Substitutions in a minibinder against a bacterial histidine triad nucleotide-binding protein

A loop proline, with several isoleucines nearby and charged side chains on either side, marked the site addressed on the target, a bacterial histidine triad nucleotide-binding protein. None of the binders was made or assayed, and all structures and effects on binding were computed.

Target sequence: MSEITVFHKILAGEIPADKVYEDERCIVIRDIQPQAPVHLLCIPKEFIRDVSSISQETDPALLGHLLFVASQVARNEGIESSGYRLIFNCGEDSGQEVPYLHLHIIGGKKLPSLG

Starting 94-residue minibinder: RRLLTAAEFIREAEEELAAIAGGEDPEAYLERIRRRGSRAEKRRVFRILTALLEPRVDPDVFAYVMQYYFNGARDDPEIRRGLEAARARARRAR

A model of the two together, with the target as the first chain:
């Protein structure tokens, strides 16, 4: 049985979050420890633990929707032309701390090199 | 470890916070303190929420909620150290 995470509680309305977007399939919130002037998290309403748990039971249209929403909120935040990075962390080496799939949207400054 | 529901979480806070909120809705009071609270008000509320929540909620939830309300007050050493301790405790519980 999966552990209930802070993202489960945010989606249930049990703890607060600074929401900037919401639709039937996902929300986008501001990261409470931002690593850049714009640091958002796009979180599906349907639970997926991480990228490695994606399977034939996962709706691929949902995953595409997360990327679409990320592009729209990046525009609304004013980082479309300057650029941004989209990240799914998976596993301990990536630094994933919350076992609920979430897409980081990071920009508003020159970002450090990968790796 | 049982996580509080939204209603239980808010109600656990309400009685403790009502004495200092002066009749204001506790959730609205916390948001006002987060956005515009003085250093003294933030420290007082930080101590109350720590005492109320730390023994009752999962360490990940505690760390998140405290970070949400108090990340903007890290210039206060007591708050900064408390937030760091909450994150460390959540990592150890994993």
């Amino acid at each position: 049985m999966s552990e209930i995470t802070v993202f489960h509680k945010i989606l249930a309305g049990e703890i607060p979050a600074d929401k900037v977007y919401e639709d039937e399939r996902c929300i986008v919130i501001r990261d409470i420890q931002p690593q850049a002037p714009v640091h958002l998290l796009c979180i599906p309403k349907e639970f997926i633990r991480d990228v490695s748990s994606i399977s034939q039971e996962t709706d691929p249209a949902l995953l595409g929707h997360l990327l679409f929403v990320a592009s729209q909120v990046a525009r609304n935040e004013g980082i479309e032309s300057s650029g941004y990075r989209l990240i799914f962390n998976c596993g301990e080496d990536s630094g994933q701390e919350v076992p609920y799939l979430h897409l980081h949207i990071i920009g508003g400054k020159k970002l450090p090199s990968l790796g | 470890r049982r996580l509080l529901t939204a209603a239980e979480f808010i109600r656990e806070a309400e009685e403790e916070l009502a004495a200092i909120a002066g009749g204001e809705d506790p959730e609205a009071y916390l948001e006002r303190i987060r956005r515009r609270g003085s250093r003294a008000e933030k420290r007082r509320v930080f101590r109350i929420l720590t005492a109320l929540l730390e023994p009752r909620v999962d360490p990940d939830v505690f760390a998140y909620v405290m970070q949400y309300y108090f990340n903007g007050a890290r210039d206060d050493p007591e708050i900064r150290r408390g937030l760091e301790a909450a994150r460390a405790r959540a990592r150890r519980a994993r």

The binder initially met that proline, target Pro16, and the surrounding surface with its fourth helix, which carried Val61, Tyr64, Val65, Gln67, Tyr68 and Tyr69. Residues near both ends of the chain and just after this helix added contacts. Each variant was built from the best design so far, called the current lead, and compared with it.

The first variant changed binder Leu52 to Gly, at a loop position with no stable contact with the target. Predicted affinity rose, and the variant became the current lead. Gly52 made no contact either, and a hydrogen bond from binder Tyr64 to the backbone of target Pro16 disappeared. The contacts did not explain the gain, although glycine may have suited the shape of the loop.

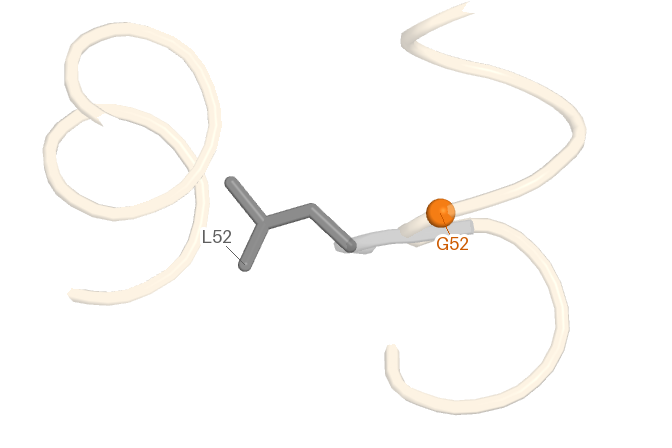
Binder Leu52 to Gly, with the old side chain in gray and the new in orange; target residues, blue in the close-ups, were too distant to draw here. Each close-up shows one of several predicted models, with close polar atoms joined by dashes; the text follows the consensus of the predictions, so the two can differ.

Binder Val61 to Trp was combined with Tyr68 to Met, both in the fourth helix. Val61 had rested against target Lys9, and Tyr68 had covered target Pro16, Ala17, Asp18 and Ile32. Computed binding went down sharply. No reliable placement on the target emerged. The bulky indole may have crowded the space near Lys9, or the loss of the tyrosine ring may have been enough.

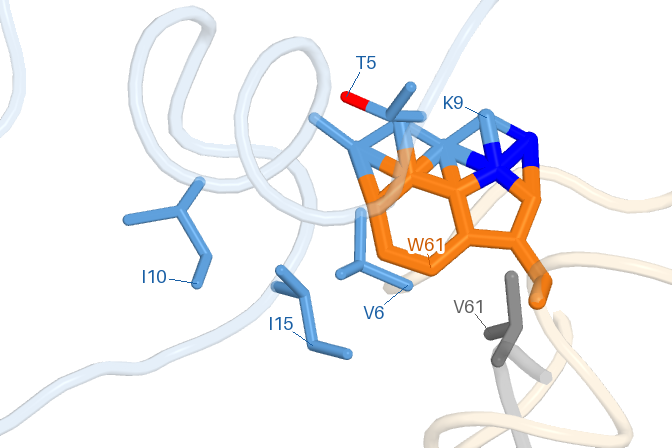
Binder Val61 to Trp, with target Thr5, Val6, Lys9, Ile10 and Ile15.

Binder Ala40 to Pro altered a residue of the third helix that had no persistent target partner. This variant was a poorer predicted binder. The proline also stayed clear of the target. Because proline lacks a backbone amide hydrogen and restricts the chain, it may have disturbed the binder's own helix.

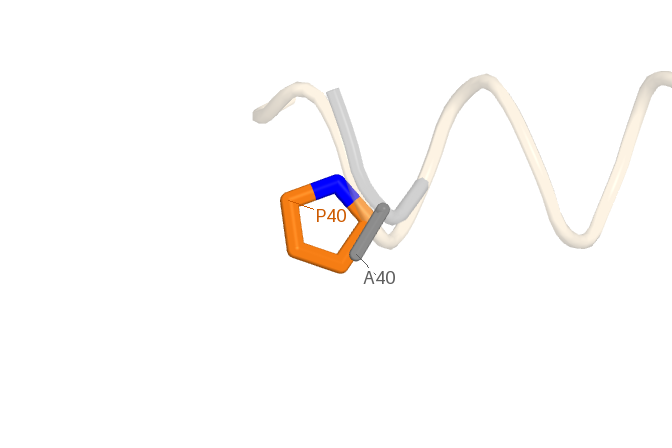
Binder Ala40 to Pro, with no target residue near enough to show.

In the loop after the fourth helix, binder Asn71 to Tyr replaced a residue that had hydrogen-bonded to the backbone of target Ile32. Predicted affinity fell. Tyr71 lay against target Gln33 and Pro34 instead, and binder Tyr64 recovered its bond to the backbone of target Pro16. The rigid ring's new packing apparently did not compensate for losing contact with Ile32.

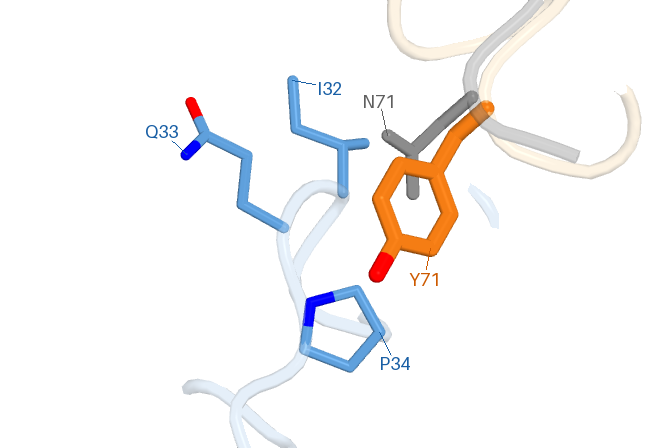
Binder Asn71 to Tyr, beside target Ile32, Gln33 and Pro34.

Binder Tyr64 to Glu and Tyr68 to Asn were introduced together. Tyr64 had sat among target Val6, Ile10, Ile15 and Ile32, while Tyr68 had spanned target Pro16 through Asp18 and reached Ile32. By the model, the variant was far less likely to bind, and its position on the target was uncertain. Smaller polar side chains were probably a poor match for this largely hydrophobic patch, though the two effects could not be separated.

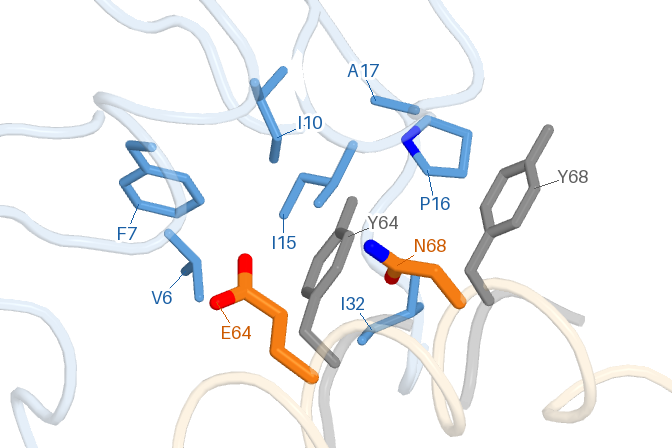
Binder Tyr64 to Glu and Tyr68 to Asn, laid onto the earlier design's pose, with target Val6, Phe7, Ile10, Ile15, Pro16, Ala17 and Ile32.

Another variant paired binder Val65 to Ala with Asn71 to Ser. Val65, in the fourth helix, had touched target Ile15, and Asn71 had supplied the hydrogen bond to target Ile32. Predicted affinity fell steeply, leaving no dependable bound structure. Both side chains became shorter, so a gap over Ile15, a missed hydrogen bond or both could have been responsible.

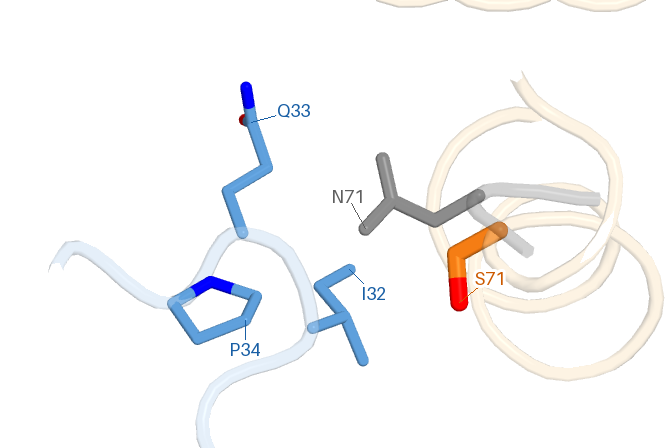
Binder Asn71 to Ser, beside target Ile32, Gln33 and Pro34.

Binder Tyr68 to Met was then made alone, replacing the ring that lay over target Pro16, Ala17, Asp18 and Ile32. The result was a much poorer predicted binder that could not be placed reliably. This substitution was thus sufficient for a large loss, which left the effect of the earlier Trp61 unknown. Aromatic rings stack well against proline and flat stretches of backbone, and a flexible methionine probably could not provide the same broad face.

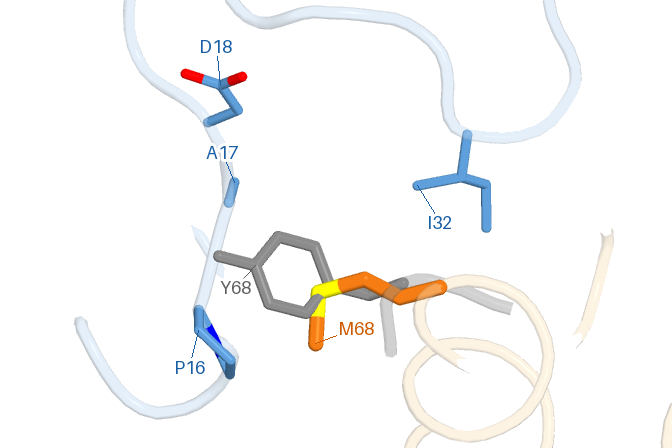
Binder Tyr68 to Met, with target Pro16, Ala17, Asp18 and Ile32.

Binder Leu3 to Arg came with Gln67 to Arg. In the current lead, Leu3 of the amino-terminal loop had no lasting target contact, whereas Gln67 in the fourth helix met target Ile32 and Gln33. Computed binding went down. Arg3 found no partner, Arg67 kept the glutamine's neighbors, and binder Arg87 lost its contact with target Gln33. A second arginine near Gln33 may have displaced Arg87, but a contribution from Arg3 was not excluded.

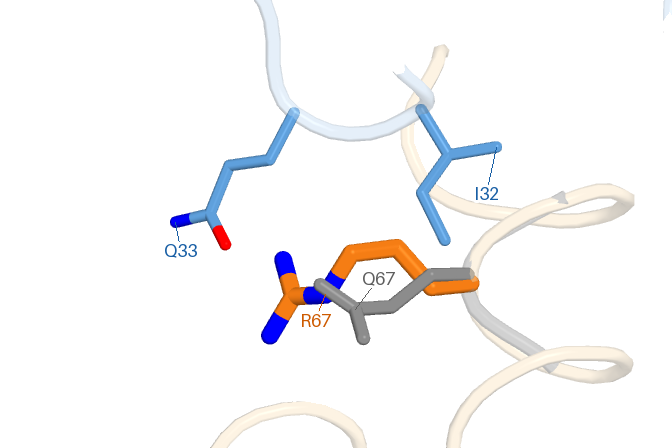
Binder Gln67 to Arg, with target Ile32 and Gln33.

Binder Gln67 to Gly and Tyr69 to Gly changed two residues of the fourth helix, the former adjoining target Ile32 and Gln33 and the latter target Pro16. The model made this variant much less likely to bind and gave no trustworthy complex. Glycine offers no side chain for packing and tends to destabilize helices, so both the contact surface and its support may have suffered.

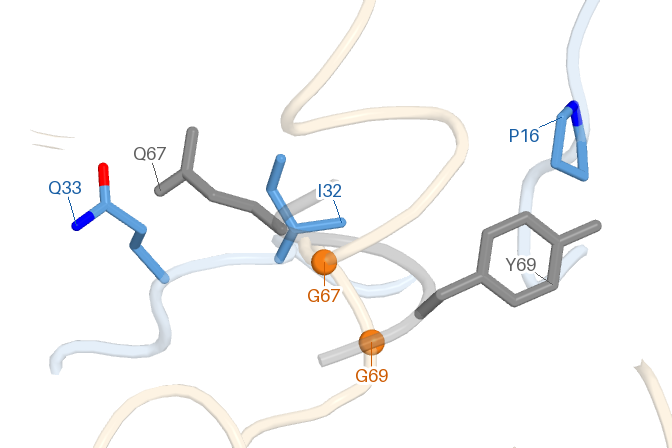
Binder Gln67 to Gly and Tyr69 to Gly, laid onto the earlier design's pose, with target Pro16, Ile32 and Gln33.

Binder Glu16 to Arg and Glu27 to Arg reversed charges in the first and second helices, where neither glutamate had regularly touched the target. Predicted affinity rose greatly, and both substitutions joined Gly52 in the current lead. Neither arginine formed a stable contact, but binder Tyr64 regained its hydrogen bond to the backbone of target Pro16. That bond had not tracked the earlier outcomes. Longer-range attraction to a site bearing Glu14, Asp18 and Glu97 was a plausible explanation, although neither substitution was examined alone.

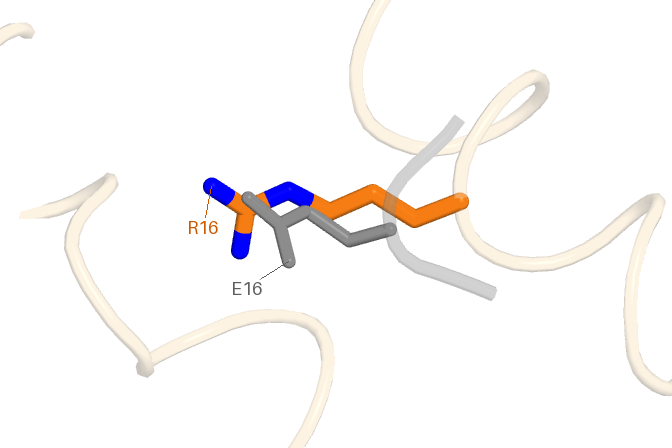
Binder Glu16 to Arg, with no target residue near enough to show.

Next, binder Tyr68 to Trp was paired with Arg94 to Asn. Tyr68 still covered target Pro16, Ala17, Asp18 and Ile32, and the terminal Arg94 formed a salt bridge with target Glu97. The variant was a poorer predicted binder. Trp68 kept the tyrosine's partners and binder Gln67 gained a hydrogen bond to target Gln33, but Asn94 lost touch with the target, and a salt bridge from binder Arg34 to target Asp18 also disappeared. Lost charge pairing could have explained the decline, as could an imperfect fit of the larger ring.

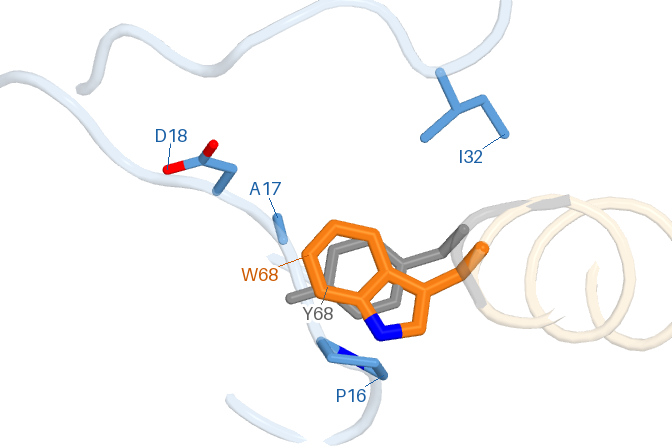
Binder Tyr68 to Trp, with target Pro16, Ala17, Asp18 and Ile32.

Binder Ile10 to Leu reshaped a side chain in the first helix that had only grazed target Glu14, Ile15 and Pro16. Computed binding was essentially unchanged, and the current lead kept its isoleucine. Leu10 settled against target Ile15, but this exchange between similar hydrophobic residues seemed to add little.

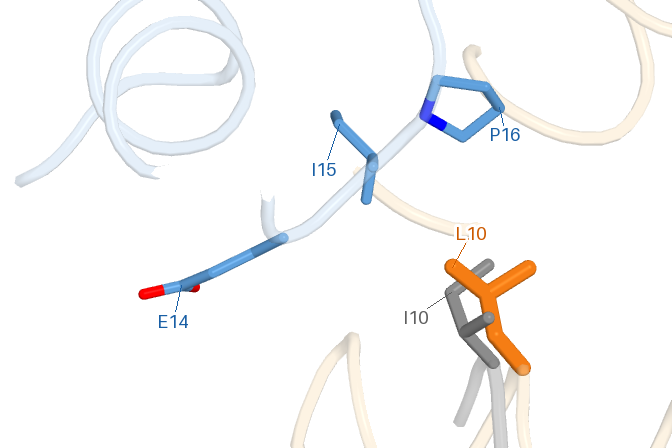
Binder Ile10 to Leu, with target Glu14, Ile15 and Pro16.

Binder Leu17 to Ala was combined with Asn71 to Met. Leu17, in the first helix, had no consistent target contact, while Asn71 retained its bond to the backbone of target Ile32. Computed binding went up, and both substitutions were carried into the current lead. Met71 lay along target Ile32 and Gln33, binder Ile10 closed against target Ile15, and binder Gln67 hydrogen-bonded to target Gln33. Binder Arg34 and Arg87 lost their respective links to target Asp18 and Gln33. Unlike tyrosine, the flexible methionine kept contact with Ile32, which may have offset the missing backbone bond, but Ala17 could also have contributed.

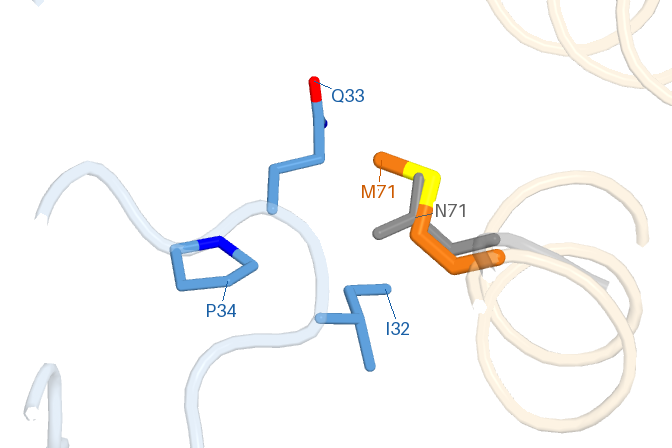
Binder Asn71 to Met, beside target Ile32, Gln33 and Pro34.

Binder Tyr69 to Phe was made together with Arg87 to Asn. Tyr69 had leaned on target Pro16, and Arg87 in the fifth helix now only brushed target Gln33. Predicted affinity fell. Both replacements kept those relationships, and binder Arg35 gained a salt bridge to target Asp18, so the contacts did not account for the result. The lost hydroxyl, the reduced positive charge or asparagine's low helical preference might have mattered.

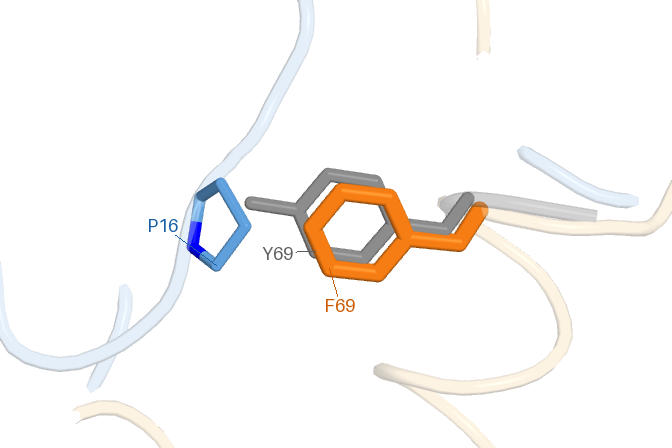
Binder Tyr69 to Phe, with target Pro16.

Binder Val61 to Glu and Tyr64 to Arg placed charges in the fourth helix. Val61 had contacted target Lys9, and Tyr64 had nestled among target Ile10, Ile15 and Ile32 while hydrogen-bonding to the Pro16 backbone. By the model, this variant was far less likely to bind, and no credible bound arrangement was found. Glutamate could in principle pair with Lys9, but the cost of burying charge near the isoleucines probably outweighed any such benefit.

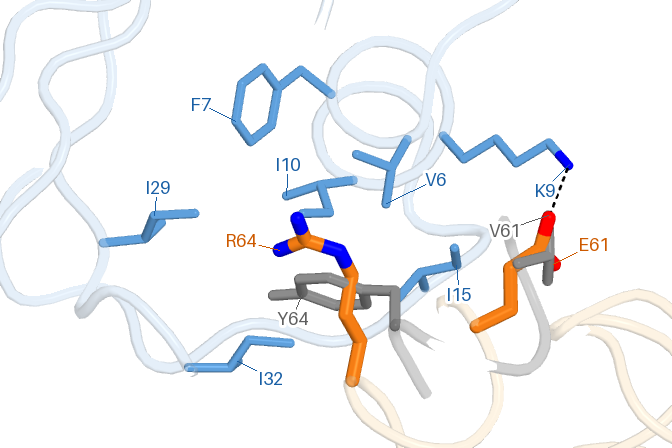
Binder Tyr64 to Arg and Val61 to Glu, with target Val6, Phe7, Lys9, Ile10, Ile15, Ile29 and Ile32.

In the same helix, binder Asp60 to Glu accompanied Val61 to Ala. Asp60 had made glancing contact with target Val6, and Val61 had rested on target Lys9. Computed binding went down by a wide margin. Neither new residue held a target contact, binder Val65 parted from target Ile15, and binder Tyr68 from target Asp18. The pattern suggested that the helix sat less snugly, through the smaller alanine, the longer glutamate or both.

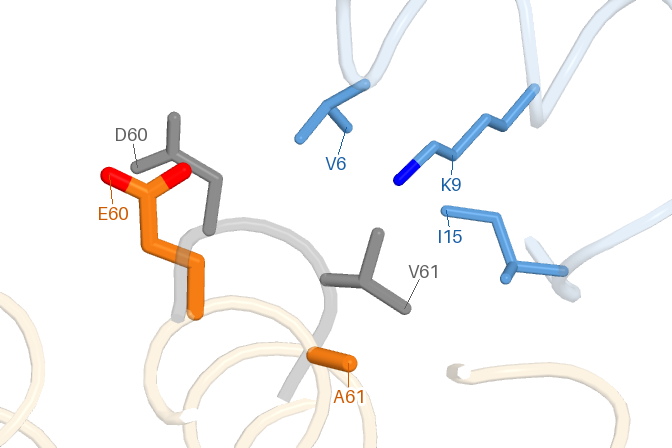
Binder Val61 to Ala and Asp60 to Glu, with target Val6, Lys9 and Ile15.

Binder Ala6 to Tyr was paired with Gln67 to Thr. Ala6, in the first helix, had sat against target Lys9, while Gln67 had touched target Ile32 and Gln33 and hydrogen-bonded to the latter. Predicted affinity fell sharply, and the complex could not be modelled with confidence. Tyrosine may have been too large for the alanine's place, and the short, branched threonine may have failed to reach Gln33 or weakened the helix.

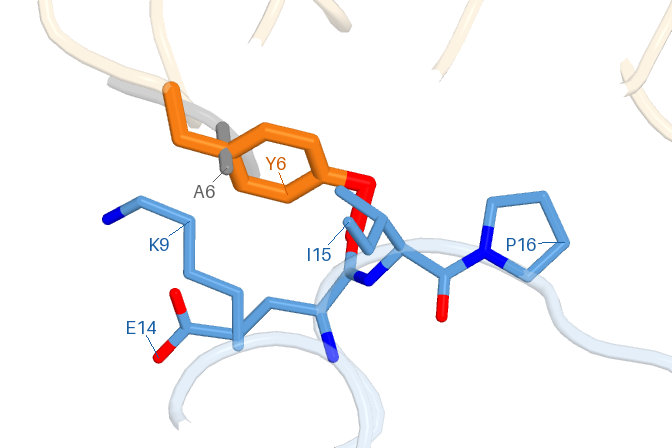
Binder Ala6 to Tyr, with target Lys9, Glu14, Ile15 and Pro16.

The best design overall carried Glu16 to Arg, Leu17 to Ala, Glu27 to Arg, Leu52 to Gly and Asn71 to Met. It was a far better predicted binder than the starting design, and its interface was modelled with confidence.

Final sequence: RRLLTAAEFIREAEERAAAIAGGEDPRAYLERIRRRGSRAEKRRVFRILTAGLEPRVDPDVFAYVMQYYFMGARDDPEIRRGLEAARARARRAR

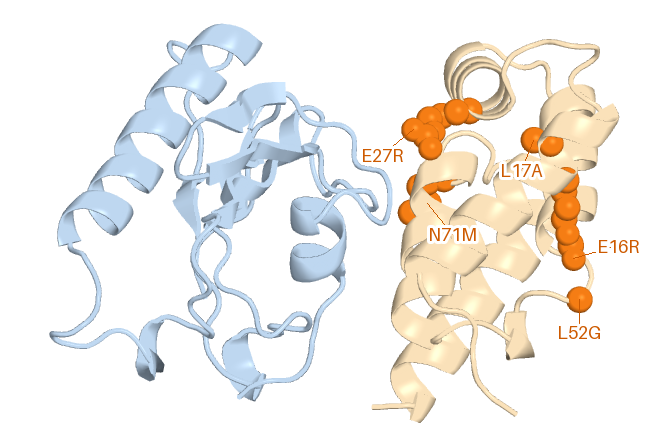
The whole final complex, with the target in pale blue, the binder in pale orange and the side chains that differ from the start as orange spheres.

For this target, the predictions favored a helix presenting aromatic and hydrophobic side chains to Pro16 and the nearby isoleucines. The clearest case was binder Tyr68, whose ring covered target Pro16 through Asp18 and could not be replaced by methionine. Paired substitutions gave less direct support for binder Tyr64 among target Ile10, Ile15 and Ile32, for Tyr69 on target Pro16, and for compact valines at binder positions 61 and 65 against target Lys9 and Ile15. Around this core, the preferred design had a small Ala6 beside target Lys9, a hydrogen-bonding Gln67 and a flexible Met71 at target Ile32 and Gln33, and Arg94 paired with target Glu97. Replacing glutamates with arginines outside the interface was also favored, although added arginine did not help everywhere. The predictions argued against charged or shortened side chains on the binding face of the fourth helix, glycine in that helix, proline at binder position 40 and tyrosine at binder position 71.